Interviewer: The target is a pyridoxamine 5'-phosphate oxidase N-terminal domain-containing protein from Gammaproteobacteria.

Target sequence: MLTDDVLTSIEESVLCWLATVDVHGTPNVSPKEMFVAYGKGNQKTHILIANIASPNSVANIRANPAVCLSFVHVFKQKGFKLHGTARILNKDDASFAQKHQALYALTGDDFPFQRIIEIEVLKVNPILSPRYRLFPNTTEEEQIKSALDTYCVKNK

Starting binder: GEVLDVPLNVTLGPSDSNEDLAAKAAIAIYAALEGVGLSRDEQKRQALAILEREFGGQPWYRLAKQAVRDIYDDDNFLGPGR

Predicted complex (target, then binder):
Amino acid sequence: MLTDDVLTSIEESVLCWLATVDVHGTPNVSPKEMFVAYGKGNQKTHILIANIASPNSVANIRANPAVCLSFVHVFKQKGFKLHGTARILNKDDASFAQKHQALYALTGDDFPFQRIIEIEVLKVNPILSPRYRLFPNTTEEEQIKSALDTYCVKNK
Amino acid sequence: GEVLDVPLNVTLGPSDSNEDLAAKAAIAIYAALEGVGLSRDEQKRQALAILEREFGGQPWYRLAKQAVRDIYDDDNFLGPGR
Repeated sequence: MLTDDVLTSIEESVLCWLATVDVHGTPNVSPKEMFVAYGKGNQKTHILIANIASPNSVANIRANPAVCLSFVHVFKQKGFKLHGTARILNKDDASFAQKHQALYALTGDDFPFQRIIEIEVLKVNPILSPRYRLFPNTTEEEQIKSALDTYCVKNK
Repeated sequence: GEVLDVPLNVTLGPSDSNEDLAAKAAIAIYAALEGVGLSRDEQKRQALAILEREFGGQPWYRLAKQAVRDIYDDDNFLGPGR
């Protein structure tokens, strides 16, 4: 389900943004840092997120499992939008220990968590700067250089 | 109301910055309250009360108070980083 391009983008992204909705349809978008692709063998079909401190996301998912997760490499201006359904895992779930271990490589001892947000990915859409679409020969190196110039100007 | 007596699982080192101390305290309090079965409003009240009881004398207390608010009000809390 998840291609190598998606997996690379996950590993390169500092943050993802998790969209959830409450019972009234009010959206919330919450930043998440500790997320990994997960699945059996070489087939990654899910995203795991360590719930460090996101009580509103957890409450929303329990009421409505529809979610959207997005992540973008800010300098490349490339990323993905993943639509899926989420559930909340805790230590009573048989798979919790294995999935916790998959996240522990990122969290270490500094970021304890007792809940995992598990997203079954149903749809994957690329996020691309318009320059990639309009000028097919645009390279990631060119976009990175352009972004570095932009941010360096704003740094003073 | 009563302030819950929940154990906190946190290690606060002398080399941690005030920002890291505040984040670690807030995360530990959230983690301790997550499984208690309280409403979010009640968890927030308990989190703030526990923070004051355990860390109210610390120079980073105001930072930790803001971190607790960021957790419960908006999911805006990013923590110390990856």

All structures and binding outcomes here are computed, not measured.

How does a candidate with the binder edits p.Glu34Lys and p.Arg82Glu fare?

Designer: It ranks lower than the starting design, our template. There, the binder's loop residue Glu34 hydrogen-bonds to target Asn51 and forms a salt bridge with Arg115, while the binder's terminal Arg82 bonds to the target backbone at Ser13 and Glu33. Both reversals could bring like charges together, but the candidate cannot be placed reliably, and neither edit can be blamed alone.

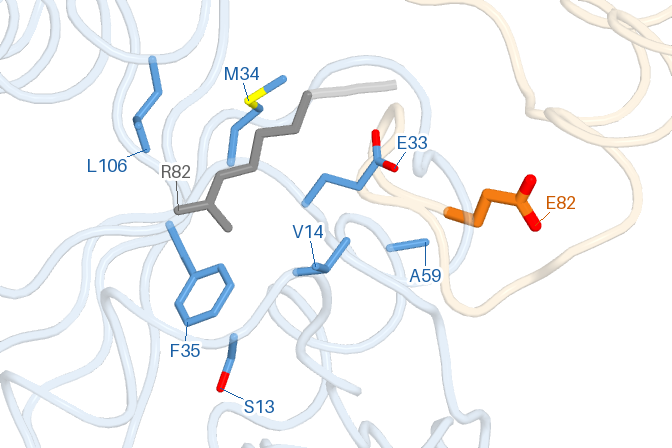
Binder edit p.Arg82Glu, overlaid on the template's pose near target Ser13, Glu33 and Met34, with the old side chain gray, the new orange and target residues blue. In every panel, a dashed line is a polar contact in that particular model; the discussion ignores those that don't recur across predictions.

Interviewer: What about p.Glu34Ser alone?

Designer: That ranks lower too, with no dependable binding geometry. Serine is probably too short to reach target Asn51 or lie against Arg115 as glutamate does.

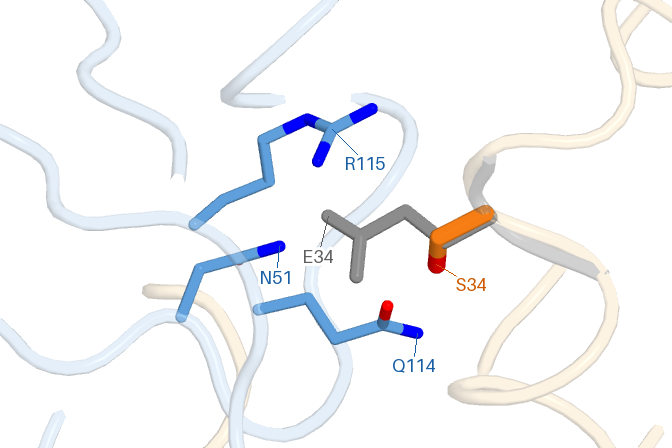
Edit p.Glu34Ser, overlaid on the template's pose near target Asn51, Gln114 and Arg115.

Interviewer: And p.Tyr30Leu with p.Gly81Tyr?

Designer: The pair ranks lower. Tyr30, in the binder's first helix, hydrogen-bonds to target Asn51 and rests on Ile52, Ala53 and Pro55. Binder Gly81, in the tail, only grazes target Glu33 and Met34. Losing the ring at position 30 may be costly, but the placement is uncertain and the edits' effects are entangled.

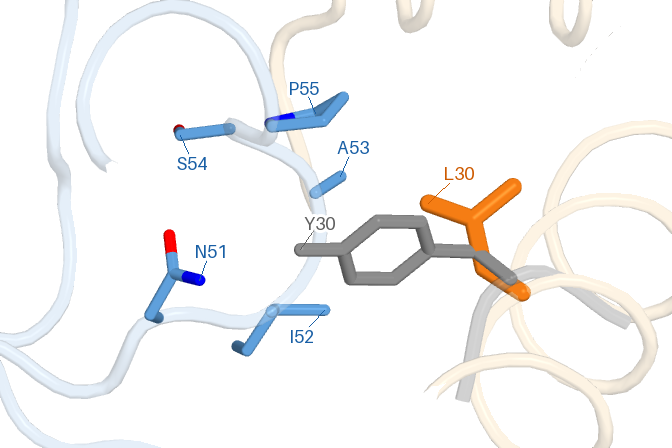
Edit p.Tyr30Leu beside target Asn51 through Pro55.

Interviewer: What does p.Gly79Leu do?

Designer: It ranks higher and becomes the template. Glycine at this tail position has no lasting contact. Leucine nestles against target Glu33, Met34, Ile52 and Phe111, and its backbone hydrogen-bonds to Glu33. Covering this largely hydrophobic patch seems to outweigh contacts lost at binder Asp73, Asp75 and Pro80.

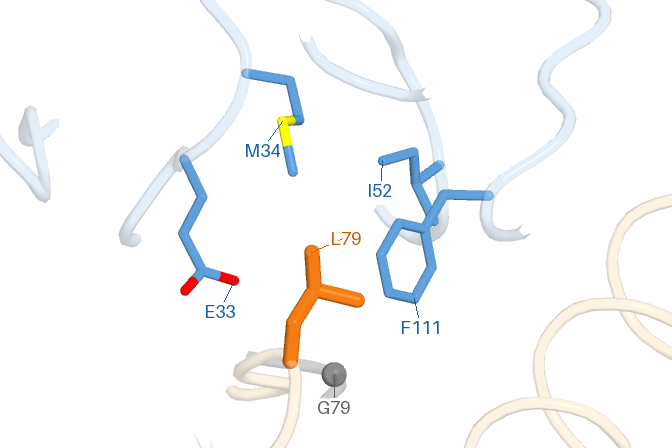
Edit p.Gly79Leu with target Glu33, Met34, Ile52 and Phe111.

Interviewer: How does p.Tyr30Leu fare by itself on this template?

Designer: It ranks far lower, and no convincing pose emerges. Leucine is hydrophobic, but it lacks both the hydroxyl that bonds to target Asn51 and the broad ring that covers Ile52, Ala53 and Pro55. Either or both may matter.

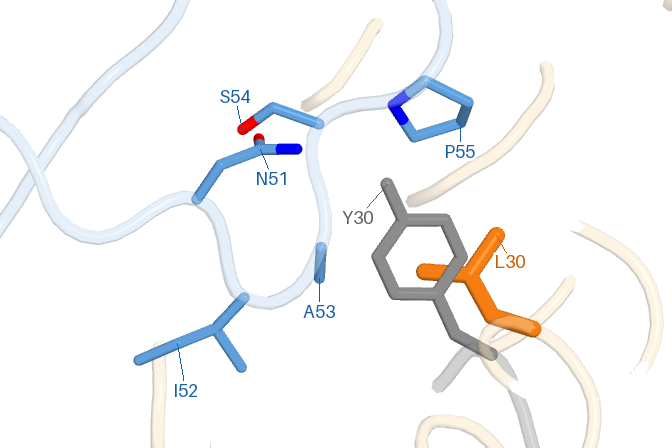
Edit p.Tyr30Leu with target Asn51, Ile52, Ala53 and Pro55.

Interviewer: And p.Tyr30Ile together with p.Ile71Met?

Designer: Again the candidate ranks far lower, with its position unresolved. Ile71, in the binder's third helix, normally shares target Ala53 and Pro55 with binder Tyr30. Methionine is more flexible and might fit less snugly, though losing the tyrosine could explain the drop by itself.

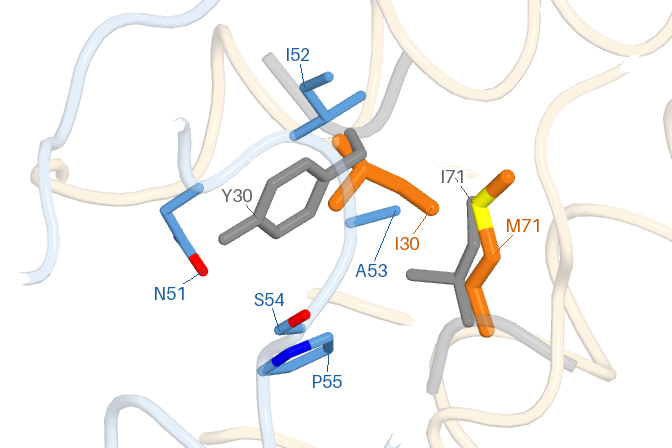
Edits p.Tyr30Ile and p.Ile71Met beside target Asn51 through Pro55.

Interviewer: What happens with p.Ile71Lys and p.Phe77Ala?

Designer: Together they rank far lower. Lysine puts a charge where isoleucine meets the target's nonpolar Ala53 and Pro55, and alanine removes a ring in the binder's tail that leans on the same Ala53. Both plausibly weaken hydrophobic packing, but there is no trustworthy pose, and I cannot separate them.

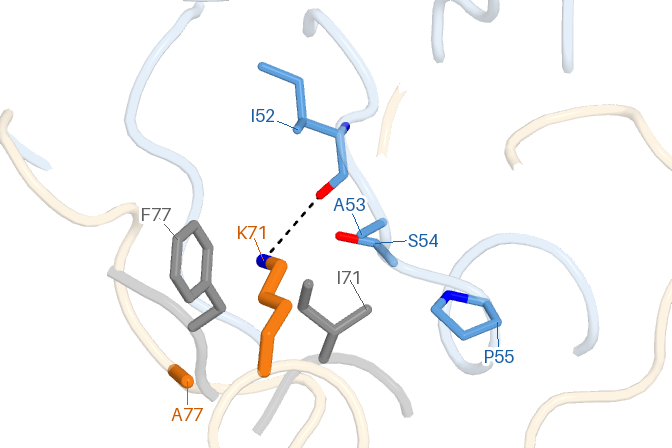
Edits p.Ile71Lys and p.Phe77Ala near target Ile52 through Pro55.

Interviewer: Where does p.Leu79Arg land?

Designer: It ranks lower, so leucine stays. Arginine keeps the backbone bond to target Glu33, adds a salt bridge to it, and still touches Met34 and Phe111. However, it misses Ile52, and binder Arg40 and Arg82 lose some packing. I infer that this patch prefers a nonpolar side chain, even with a charge partner available.

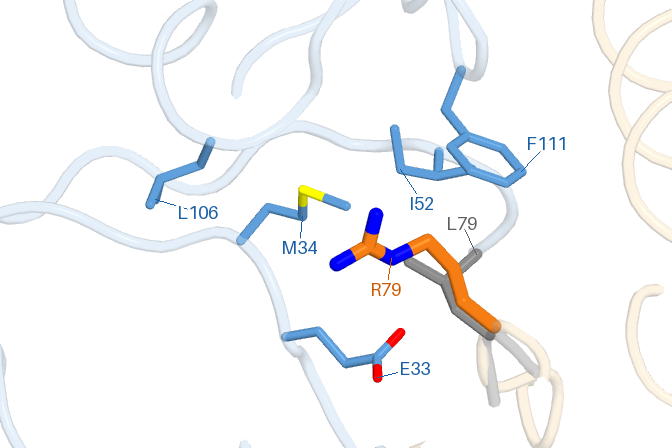
Edit p.Leu79Arg among target Glu33, Met34, Ile52, Leu106 and Phe111.

Interviewer: How about p.Ala31Gln?

Designer: This candidate ranks higher and is carried forward. Alanine, in the first helix, offers only a backbone hydrogen bond to target Gln114. Glutamine keeps that and reaches the target backbone at Ile52 and Pro112 with its amide, while binder Glu34 gains a bond to Gln114. These bonds apparently outweigh binder Phe77 slipping off target Ala53, and binder Leu79 off target Ile52.

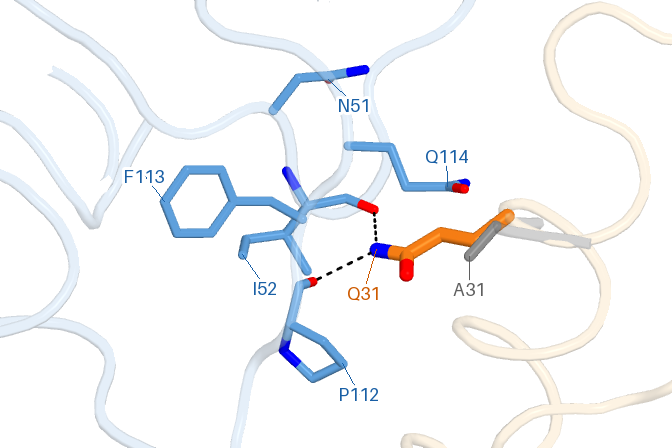
Edit p.Ala31Gln with target Ile52, Pro112 and Gln114.

Interviewer: And p.Asp74Gly?

Designer: It ranks higher, giving a new template. The loop aspartate only brushes target Asn28, Ser30 and Asn56, whereas glycine makes a backbone hydrogen bond to Asn28. Binder Arg40 also picks up target Ala59. Glycine allows backbone angles that other residues resist, which may let the loop settle against the target.

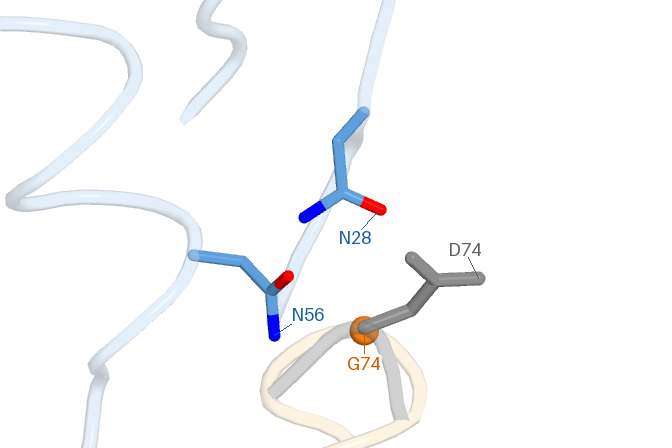
Edit p.Asp74Gly near target Asn28 and Asn56.

Interviewer: What comes of p.Asp20Met with p.Arg40Leu?

Designer: The pair ranks higher, and both join the template. In the first helix, Asp20 has no stable contact, while methionine reaches target Phe111. In the second, leucine gives up arginine's hydrogen bond to target Asn56 and its contact with Ala59, and sits against Pro55 and Asn56. Both add nonpolar contact, so either could be responsible.

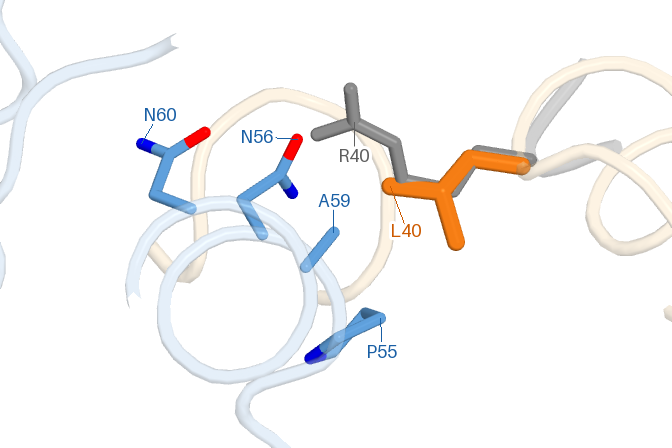
Edit p.Arg40Leu with target Pro55, Asn56, Ala59 and Asn60.

Interviewer: How does p.Glu34Leu compare?

Designer: It ranks about the same, so glutamate stays. In this template, Glu34 bonds to target Asn51 and Gln114 and lies against Arg115 without a salt bridge. Leucine loses those bonds but touches Gln114 and Arg115, bonding to the latter through its backbone, while binder Tyr30 and Gln31 adjust their contacts. Enough bulk to meet Arg115 may matter more than negative charge, although the serine comparison comes from a different template.

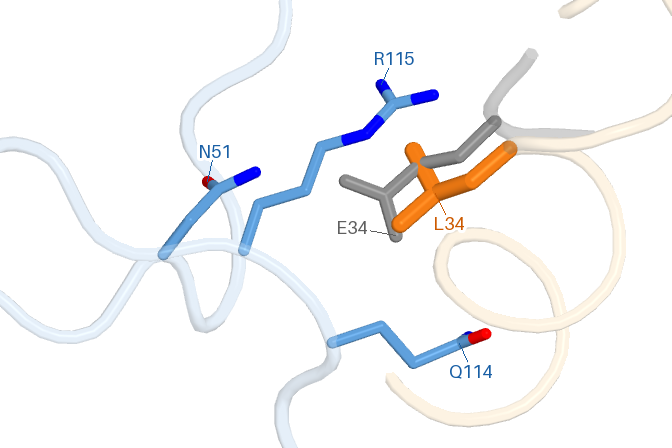
Edit p.Glu34Leu beside target Asn51, Gln114 and Arg115.

Interviewer: What about p.Asp73Thr?

Designer: The rank hardly moves, and the template stands. This loop aspartate only skims target Asn56, and threonine makes no steady contact. Binder Tyr72 and Asp75 lose hydrogen bonding to Asn56, and the contacts do not explain why that costs so little.

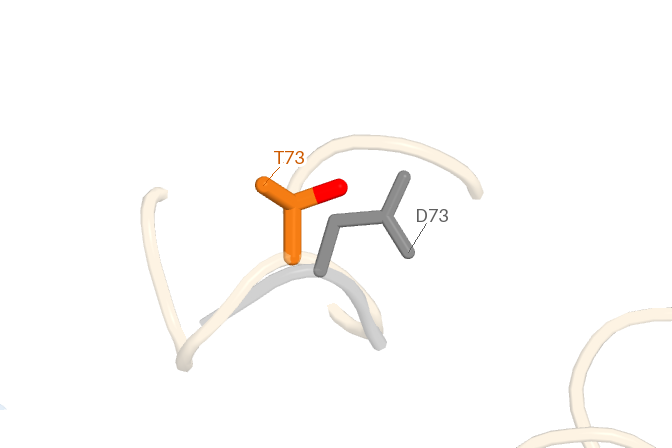
Edit p.Asp73Thr, with no target residue close enough to draw.

Interviewer: And p.Val36Thr?

Designer: It ranks about level and is not kept. Neither side chain engages the target from this loop, and their similar shapes probably make the swap easy to accommodate.

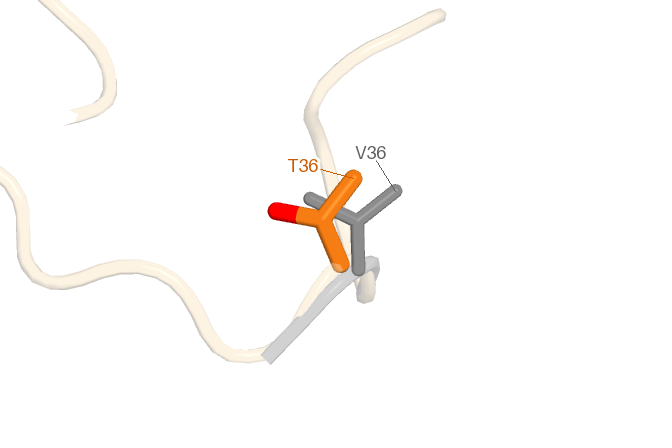
Edit p.Val36Thr, with no target residue within drawing range.

Interviewer: What does p.Ile27Thr do?

Designer: The ranking is essentially unchanged, and isoleucine remains. From the first helix, it touches target Ile52 and Phe111, while the smaller threonine keeps only Ile52. A new backbone bond from binder Ile71 to target Asn56 may compensate.

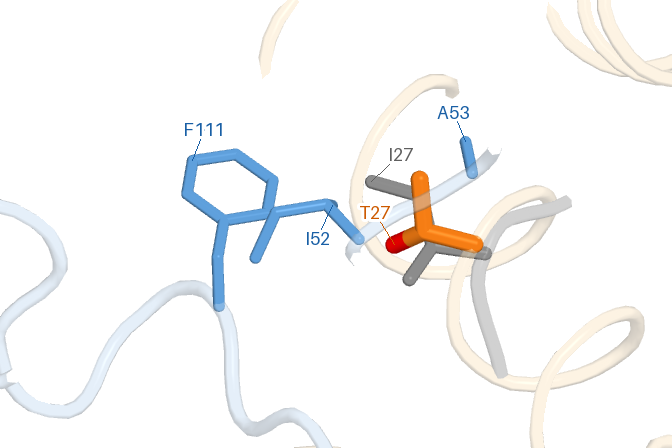
Edit p.Ile27Thr with target Ile52, Ala53 and Phe111.

Interviewer: How does p.Gly35Asp fare?

Designer: It roughly ties with the template, which keeps glycine. Aspartate turns a glancing loop contact with target Arg115 into a salt bridge, but binder Glu34 stops resting on that arginine. The two effects may cancel.

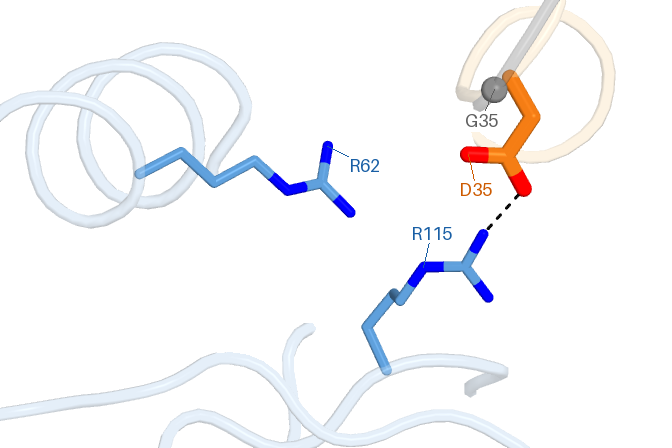
Edit p.Gly35Asp near target Arg62 and Arg115.

Interviewer: And p.Arg82Asn?

Designer: It ranks about the same and is not adopted. The terminal arginine lies against target Glu33 and Met34, while asparagine holds no consistent contact. Chain ends are often mobile, so that packing may be worth little.

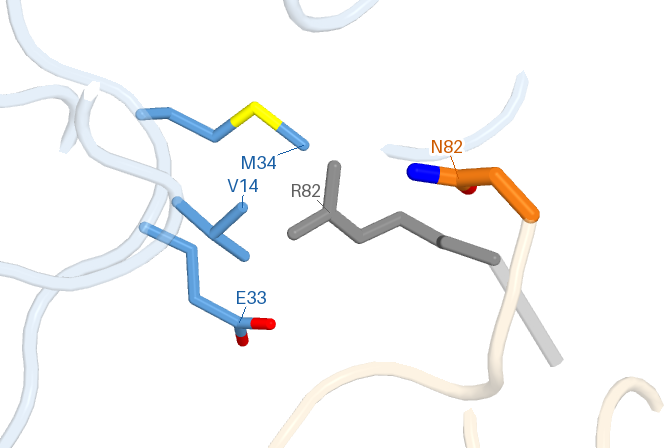
Edit p.Arg82Asn near target Val14, Glu33 and Met34.

Interviewer: Which design comes out best overall?

Designer: The template carrying p.Asp20Met, p.Ala31Gln, p.Arg40Leu, p.Asp74Gly and p.Gly79Leu. It ranks far higher than the start, and its interface is predicted with confidence.

Final sequence: GEVLDVPLNVTLGPSDSNEMLAAKAAIAIYQALEGVGLSLDEQKRQALAILEREFGGQPWYRLAKQAVRDIYDGDNFLLPGR

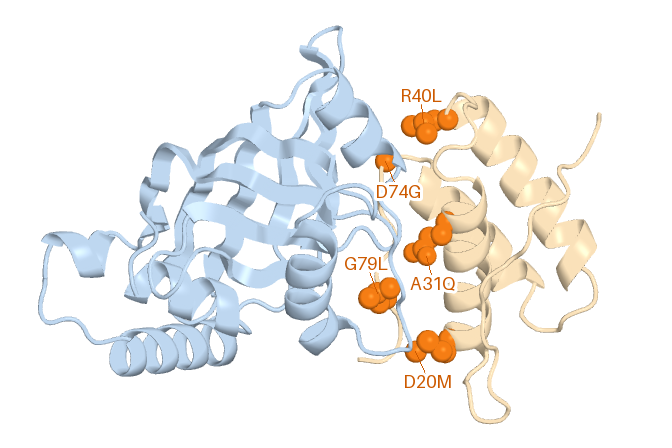
The whole final complex, with the target pale blue, the binder pale orange and side chains that differ from the start as orange spheres.

Interviewer: So what does this target want from a binder?

Designer: The predictions favor close coverage of the target loop and helix from Asn51 to Asn56. Binder Tyr30 supplies a ring and a hydroxyl there, supported by nonpolar Ile71 and Leu40. Binder Tyr72 and Asp75 add hydrogen bonds around target Asn56, though no candidate tests them.

They also favor hydrophobic side chains around target Met34 and Phe111, most clearly binder Leu79 and possibly Met20. Binder position 31 suits a glutamine that can reach the target backbone, and position 74 suits glycine. Position 34 accepts glutamate or leucine against target Arg115, while positions 27, 35, 36, 73 and 82 each tolerate the single edit tried.

The predictions argue against replacing Tyr30 with an aliphatic residue, shrinking position 34 to serine or putting arginine at 79. They also disfavor lysine at 71 paired with alanine at 77, and the joint charge reversal at 34 and 82. An extra salt bridge is no guarantee of better predicted binding: neither the one to target Glu33 nor the one to Arg115 raises the rank.